How can a small antibody domain grip a surface that mixes oily side chains with charges of both signs? Covering the oily groups is generally favorable, but any charge buried along with them needs a partner to replace the water it loses. Our target is a DUF3558 family protein from Rhodococcus gannanensis, possibly just one domain of it, and our binder is a nanobody.

Target sequence: MVAGFVFTSVLLVGCGTETVSGEAVGAPESASAGSGPFDGCVGIPDEALAAAGLDPTKKAPDEESGTLGWTICTVEGDGVYLMIAGTDMTLDGVRADSLTIDHRDVEVAGRLAVQHRRLYDTVEESCILAFGSAQGVTMLRLDAKLSNSDPGDLCLSLSDRAVGLVPYLPS

Starting nanobody: EVQLVESGGGLVQAGESLRLSCAASGSSSIIGMGGWYRQPPGKQREGVAAITLSGETDYAESVKGRFAISKANAKNTVYLQMNSLRPEDTAVYYCKVTGITGAYWGQGTQVTVSS

Predicted structure:
């Protein structure tokens, strides 16, 4: 008579396939041609930006950002702006930034990102995904235009747009 | 750190104009996307105008055609020209600059439009 010990077998124990570890996803070699922070105006093809719902004819590099070690590209879309920013920091530095809130580890196109937003912004004003690599951090920030009266959840919108952009980010 | 200082607010009559200035200090590379917000008495803060790095502008419908945002990158300054002012434009006006590492707000400047 062996009927009493089966109750403990119902618990979810040791399913290692649900643990998100930073497993190395095989990125193509030589993802970045130059040295320094990633430049989204150069490193992301126009057709990828267009497929993400952005207008590549409205790319604008920030020529002054290099003095702080940032490389910034802003691209307009319908009702939104996307900022693509590269820098030498780490993901831990992003998590420790006191001017941002709602930090969450998420996965976009098979890559770990830190989703967050600026301290004073609502989810309808902006959302940020930060990706780590050997070259530092690349941030994608989606901002809603003021003329966009019903932008919805920008973190969902950003994640959808980023799926086609992530393959071009440094790994 | 970045500090924003607004100036140019005051008391005016309906139909008159004011020009607000927002000077940024502490970093010359922080002037990215600039904006103006306002908080009317007893109401929530609302967006008024925004300007991008490339200089494209965006306005709330209630001010479109009357207000104009501009910037002078060499001076780290964002401006708001407010024409044809109405009593409903009475508010504390705040400058916001969205920089590389975060967003910064000014202390606000009072604009009062009497009828």
């Amino acid at each position: 008579m062996v009927a009493g010990f089966v109750f403990t077998s119902v618990l979810l124990v040791g399913c290692g396939t649900e643990t998100v570890s930073g497993e190395a996803v095989g990125a193509p070699e030589s993802a970045s041609a130059g040295s320094g922070p990633f430049d989204g105006c150069v490193g992301i093809p126009d057709e990828a930006l267009a497929a993400a719902g952005l207008d590549p004819t409205k790319k604008a590099p920030d020529e002054e950002s290099g003095t702080l070690g940032w490389t910034i590209c802003t691209v307009e879309g319908d009702g939104v702006y996307l900022m693509i920013a590269g820098t030498d920091m780490t993901l831990d530095g992003v998590r420790a930034d006191s001017l941002t809130i709602d930090h969450r580890d998420v996965e976009v196109a098979g890559r770990l990102a830190v989703q967050h937003r600026r301290l004073y912004d609502t989810v309808e004003e902006s959302c940020i995904l930060a990706f780590g690599s050997a070259q530092g951090v690349t941030m994608l920030r989606l901002d809603a235009k003021l003329s966009n009266s019903d932008p919805g959840d920008l973190c969902l919108s950003l994640s959808d747009r980023a799926v086609g952009l992530v393959p071009y980010l440094p790994s | 750190e970045v500090q924003l200082v607004e100036s140019g607010g005051g008391l005016v009559q309906a139909g008159e104009s004011l020009r607000l200035s927002c000077a940024a200090s502490g970093s010359s590379s922080i002037i990215g996307m600039g904006g103006w917000y306002r908080q009317p008495p007893g109401k929530q803060r609302e967006g008024v105008a925004a300007i991008t790095l490339s200089g494209e502008t965006d306005y709330a419908e209630s001010v479109k055609g009357r207000f104009a945002i501009s910037k002078a990158n060499a001076k780290n300054t964002v401006y708001l020209q407010m024409n044809s002012l109405r009593p409903e434009d009475t508010a504390v006006y705040y400058c916001k600059v969205t920089g590389i590492t975060g967003a910064y707000w000014g202390q606000g400047t009072q604009v009062t439009v009497s009828s």

Every structure and outcome here is computed, with designs judged at their modelled interface, and nothing is measured. Numbering runs sequentially along each chain rather than following an antibody scheme. All swaps are in the binder, and each round is compared with the parent sequence, the best design so far. The starting nanobody has no reliable placement on the target, so its contacts are unknown.

We begin in the binding loops CDR1 and CDR3. What happens with Ser27 to Gly, Ser29 to Ala and Ile100 to Ser?

Prediction: The variant binds more weakly in the model and is dropped. Its placement is also uncertain, so contacts offer no explanation.

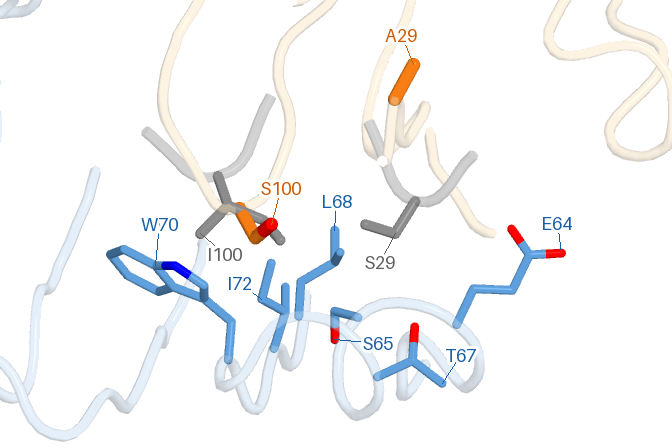
Ile100 to Ser and Ser29 to Ala, with old side chains in gray, new ones in orange, and target residues, including Leu68, Trp70 and Ile72, in blue. Only one of the repeated predictions is pictured each time, with dashes for its possible hydrogen bonds; the text follows the consensus of the predictions, so the two can differ.

What about Leu53 to Ile in CDR2, together with Ile100 to Thr?

Prediction: The pair is predicted to be damaging, and the parent sequence stays. Position 100 becomes smaller and more polar, but with no settled pose we cannot blame either swap.

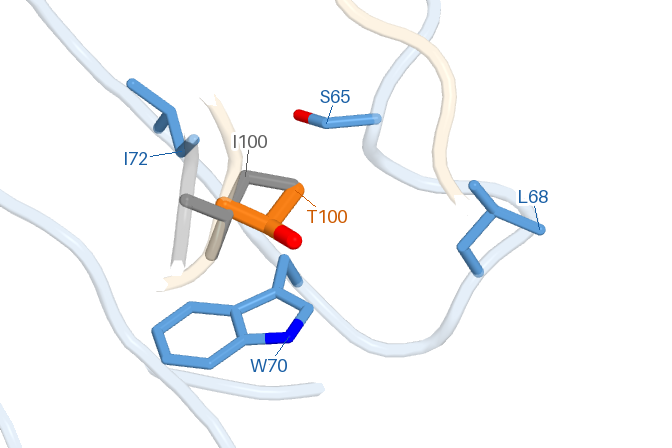
Ile100 to Thr, with target Ser65, Leu68, Trp70 and Ile72.

Suppose we add positive charge, with Ser54 to Arg in CDR2 and Tyr104 to Arg in CDR3. Does it matter?

Prediction: Both are predicted to be tolerated, leaving things about level. No clear pose emerges, and they are not kept.

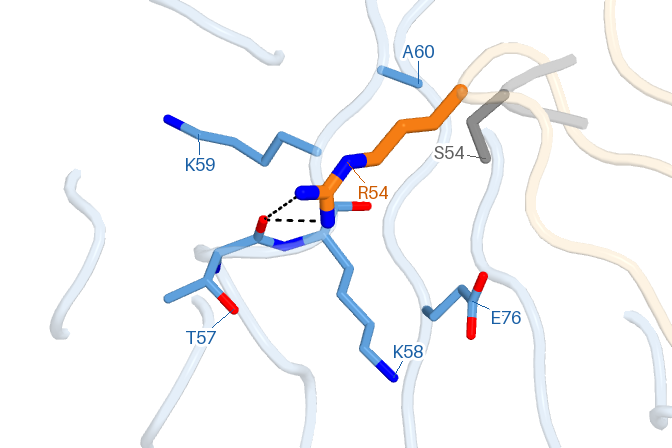
Ser54 to Arg, with target Lys58, Lys59, Ala60 and Glu76.

How does the binder fare with Asp58 to Phe in CDR2, plus Ile100 to Val?

Prediction: The modelled interface deteriorates, and we discard the pair. A charge is gone and a side chain shortened, but the placement is too doubtful to show which matters.

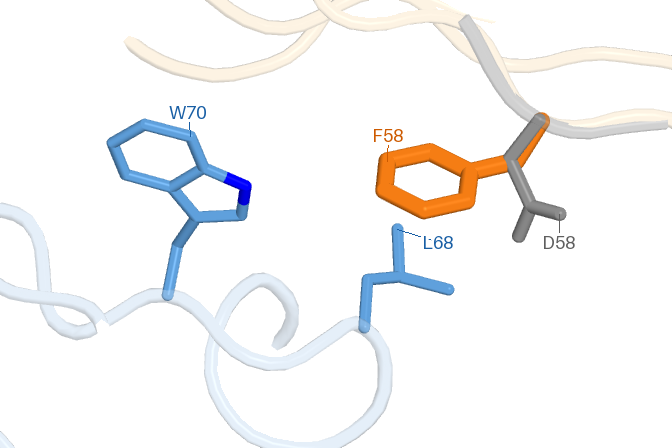
Asp58 to Phe, with the old binder laid onto the new pose and target Leu68 and Trp70 drawn.

And Asp58 to Pro by itself?

Prediction: Weaker binding is predicted, again without a dependable pose, so Asp stays. Proline removes the carboxylate and constrains the backbone, and either might be costly.

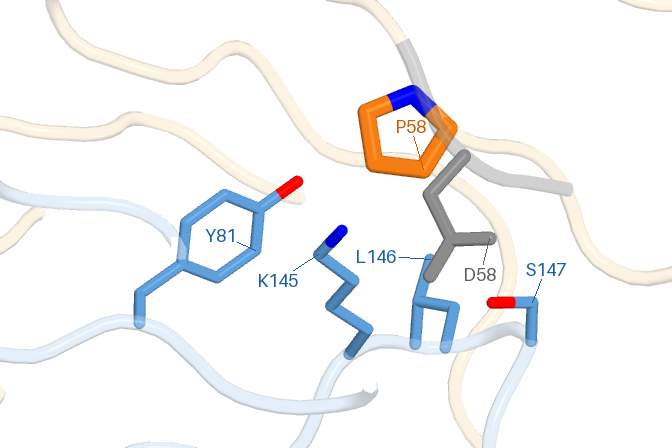
Asp58 to Pro, with target Tyr81, Lys145, Leu146 and Ser147.

Now take one swap in each loop: Ser29 to Thr, Asp58 to Tyr and Tyr104 to His. What do you expect?

Prediction: This combination is predicted to be damaging and is set aside. There are still no trustworthy contacts to interpret.

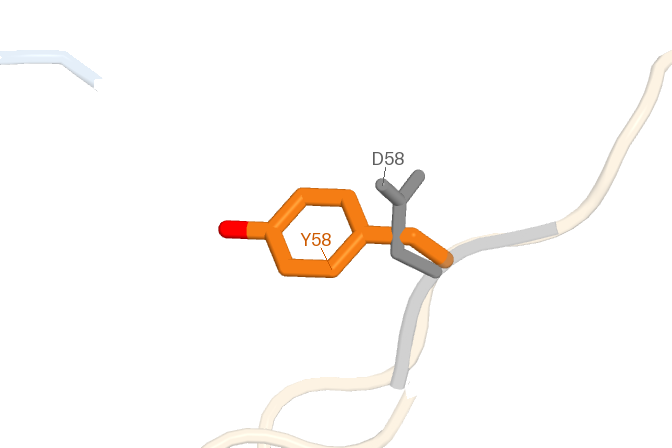
Asp58 to Tyr, with the old binder laid onto the new pose and no target residue near enough to draw.

What follows from Ser27 to Arg with Asp58 to Val?

Prediction: The binder is expected to bind more weakly, its placement remains unresolved, and the parent sequence stands. Every replacement of Asp58 so far has accompanied a loss, though only proline was tested alone.

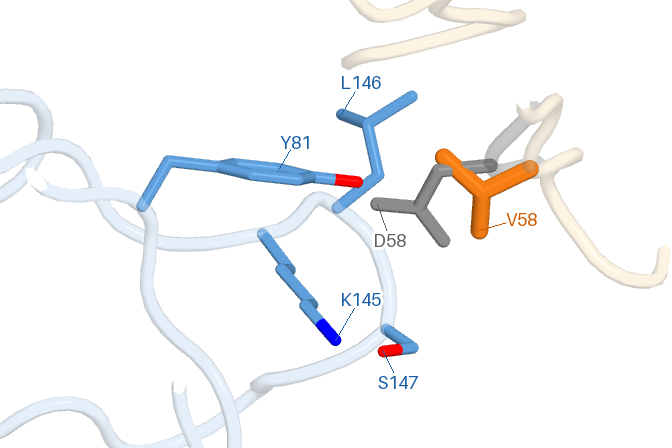
Asp58 to Val, with target Tyr81, Lys145, Leu146 and Ser147.

Turn to CDR1, with Ile30 to Pro and Gly32 to Val. What does restricting this loop's backbone do?

Prediction: The modelled interface improves, and a credible pose appears. Pro30 rests against the target's Leu68, and Val32 against its Met83. A stiffer loop may present these nonpolar groups more consistently, although we cannot divide the credit. Both swaps enter the parent sequence.

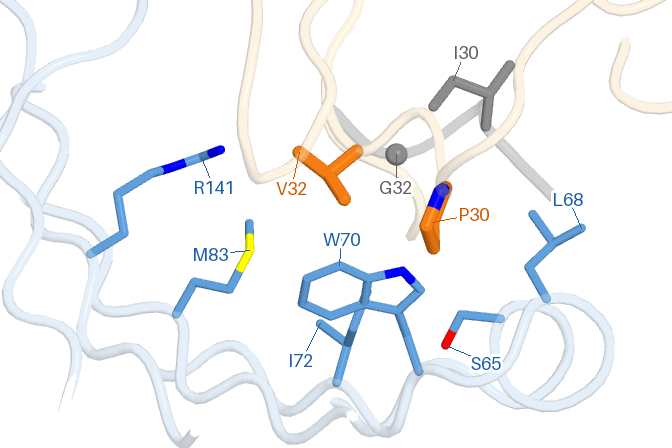
Ile30 to Pro and Gly32 to Val, with target Leu68, Trp70, Ile72 and Met83.

In this pose, the binder's Ile100 lies against the target's Trp70, Ile72 and Ala85. What would Ile100 to Phe do?

Prediction: The design is predicted to bind more tightly, and Phe is carried forward. It keeps those partners, reaches the target's Met83, Met139 and Arg141, and hydrogen-bonds to Arg141 through its backbone. Binder Thr98 also gains a bond to Arg141, while binder Trp105 loses its packing against target Tyr120. The ring probably fills this largely hydrophobic patch more completely than isoleucine.

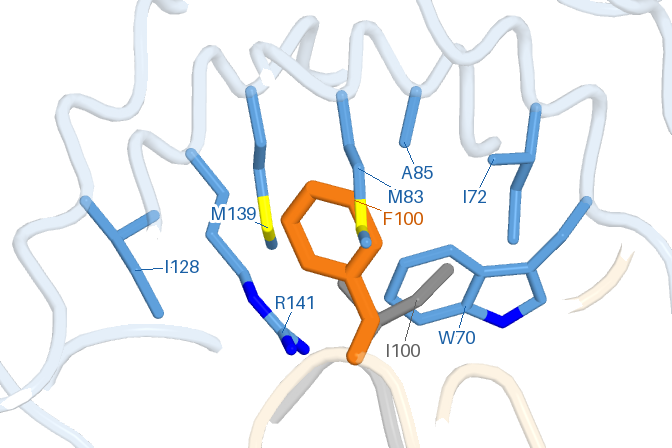
Ile100 to Phe, with target Trp70, Ile72, Met83, Ala85, Met139 and Arg141.

The binder's Asp58 sits against the target's Lys145, Leu146 and Ser147, hydrogen-bonding to the backbone of the latter two and to the serine side chain. What about Asp58 to Trp?

Prediction: Much weaker binding is predicted, and the swap is rejected. Of those partners, Trp retains only Leu146, and the pose shifts. New contacts form elsewhere, but binder Met33 leaves target Tyr81, and binder Tyr37 loses its bond to target Glu125. This loop seems to need a compact hydrogen-bond acceptor, consistent with the earlier replacements.

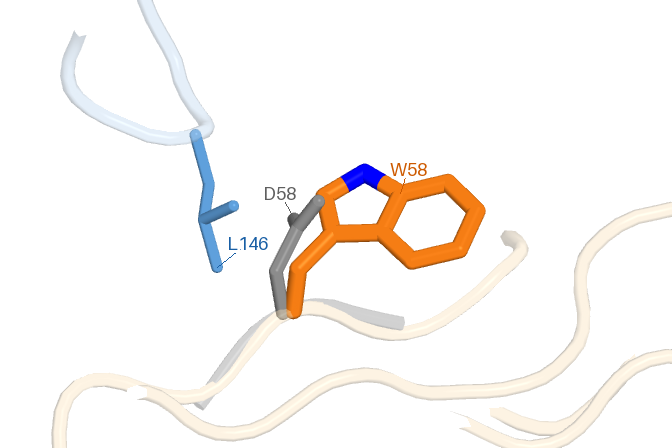
Asp58 to Trp, with the old binder laid onto the new pose and target Leu146 drawn.

Binder Thr57 only grazes target Tyr81, while binder Phe100 occupies the patch around Trp70 and Met139. How do Thr57 to Ser and Phe100 to Arg turn out?

Prediction: The modelled interface deteriorates sharply, and the pose becomes unreliable. Arginine is the likelier cause, since it would bring positive charge into oily surroundings beside the target's Arg141, but it is not tested alone. Neither swap survives.

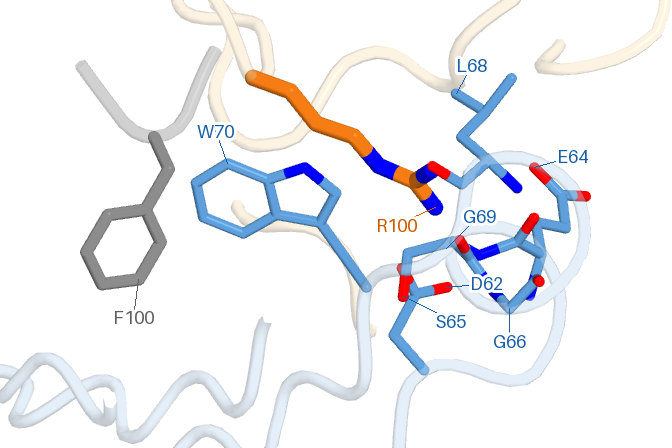
Phe100 to Arg, with the variant laid onto the earlier design's pose and target Asp62, Glu64, Leu68 and Trp70 drawn.

Binder Ser54 brushes target Ala60, and binder Tyr104 brushes target Leu99. What comes of Ser54 to Asn with Tyr104 to Thr?

Prediction: They are predicted to be severely damaging, so the parent sequence is unchanged. Asn54 settles against Ala60, while Thr104 finds no lasting partner. Binder Tyr37 trades its bond to target Glu125 for one to Glu124, Lys96 loses its salt bridge to Glu125, and Phe100 loses its backbone bond to Arg141. The harm may be indirect, and the local contacts do not reveal which swap causes it.

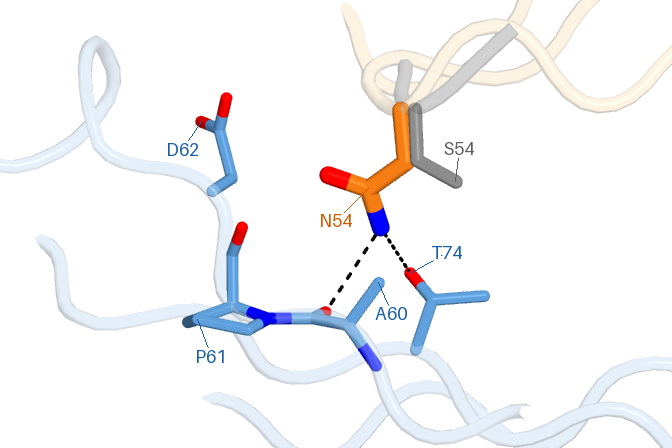
Ser54 to Asn, with target Ala60, Pro61, Asp62 and Thr74.

In CDR3, Gly102 lightly meets the target's Leu99 and Arg118, and Ala103 skims the target stretch from Arg118 to Asp121. What of Gly102 to Ser and Ala103 to Val?

Prediction: The pair is predicted to be advantageous, and both are kept. Ser102 now presses against Leu99, and Val103 against Arg118, Tyr120 and Asp121. Slightly larger side chains plausibly close gaps here.

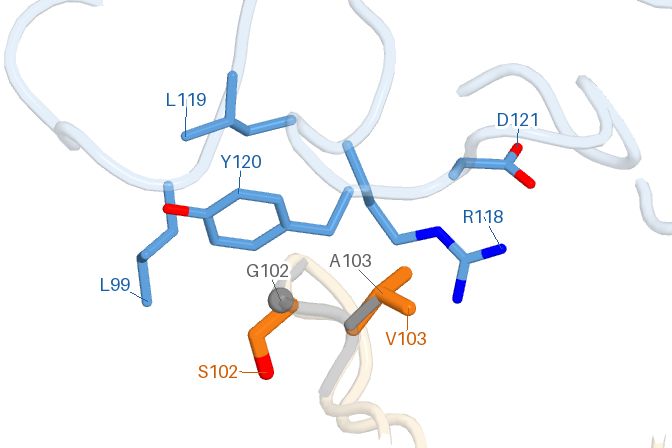
Ala103 to Val and Gly102 to Ser, with target Leu99, Arg118, Tyr120 and Asp121.

Binder Thr98 leans on target Arg118, while binder Thr101 hydrogen-bonds to target Asp97 and touches Met139. Where do Thr98 to Ser and Thr101 to Met take us?

Prediction: Tighter binding is predicted, and both join the parent sequence. Met101 gives up the hydrogen bond but nestles among the target's Trp70, Met89, Val94, Asp97, Thr100 and Met139. Ser98 bonds to Arg118 and Arg141, and the backbones of binder Gly99 and Ser102 also engage Arg118, though binder Asn73 loses contact with target Glu64. Broader nonpolar packing and better-partnered arginines may both contribute.

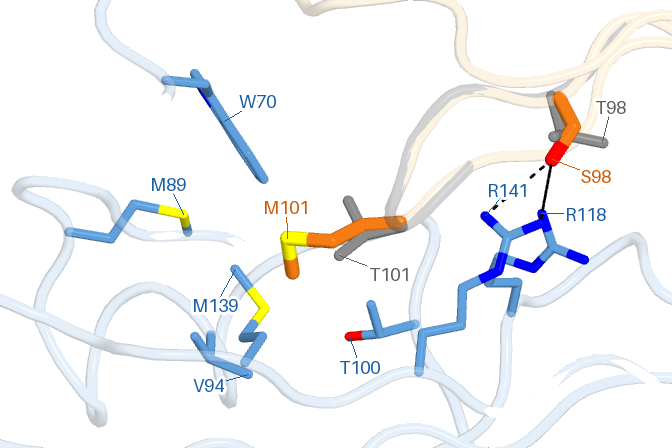
Thr101 to Met and Thr98 to Ser, with target Trp70, Met89, Val94, Arg118, Met139 and Arg141.

Binder Ser29 just reaches target Leu68, Leu53 lies against target Asp62, and Glu56 sits near the target's like-charged Glu76. What happens with Ser29 to Gln, Leu53 to Gly and Glu56 to Phe?

Prediction: The modelled interface improves, and all are retained. Gln29 meets the target's Trp70, Gly53 keeps only faint contact with Asp62, and Phe56 spreads across Lys58, Lys59, Ala60, Thr74 and Tyr81. Binder Ser54 now bonds to the backbone of target Ala60 and Pro61, while Gly99 loses its bond to Arg118. Exchanging charge repulsion for ring packing is a reasonable explanation, though no swap is isolated.

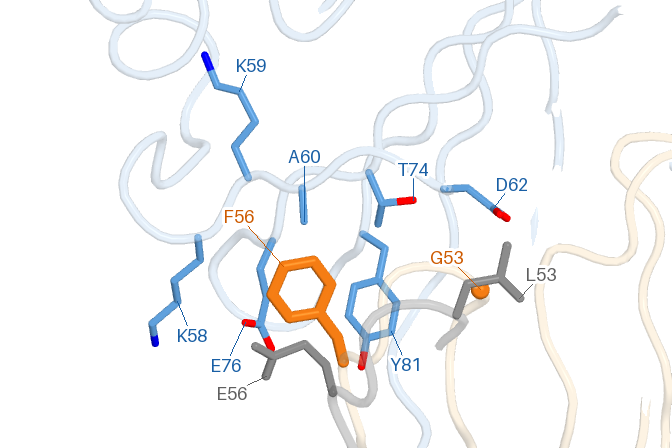
Glu56 to Phe and Leu53 to Gly, with target Lys58, Ala60, Asp62, Thr74, Glu76 and Tyr81.

This is the best design overall, with a confidently modelled interface and predicted binding far tighter than at the start: EVQLVESGGGLVQAGESLRLSCAASGSSQPIVMGGWYRQPPGKQREGVAAITGSGFTDYAESVKGRFAISKANAKNTVYLQMNSLRPEDTAVYYCKVSGFMSVYWGQGTQVTVSS

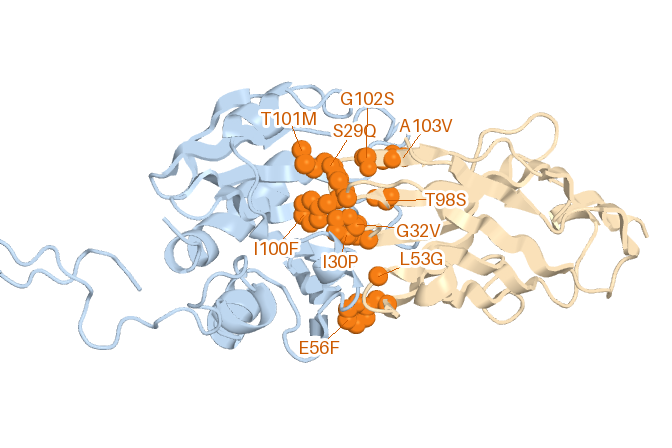
The whole final complex, with the target pale blue, the binder pale orange and side chains that differ from the start as orange spheres.

So what does this target want? The predictions favor nonpolar coverage of the face around its Trp70, Ile72, Met83 and Met139: an aromatic ring at binder position 100, a long flexible side chain at 101, and compact Pro30 and Val32. They also favor a ring at 56 near target Tyr81, and modest bulk at 102 and 103. Of these changes, only Phe100 is supported by a swap made alone.

Around that core, they favor well-matched polar groups: binder Asp58 for the target's Leu146 and Ser147, Ser54 for its backbone at Ala60 and Pro61, Ser98 for its arginines, and Tyr37 and Lys96 for its Glu125. They argue against nonpolar or aromatic replacements for Asp58 and, less firmly, against small or charged residues at 100, an acid at 56, and changes that disturb the bonds to the target's Glu125 and Arg141.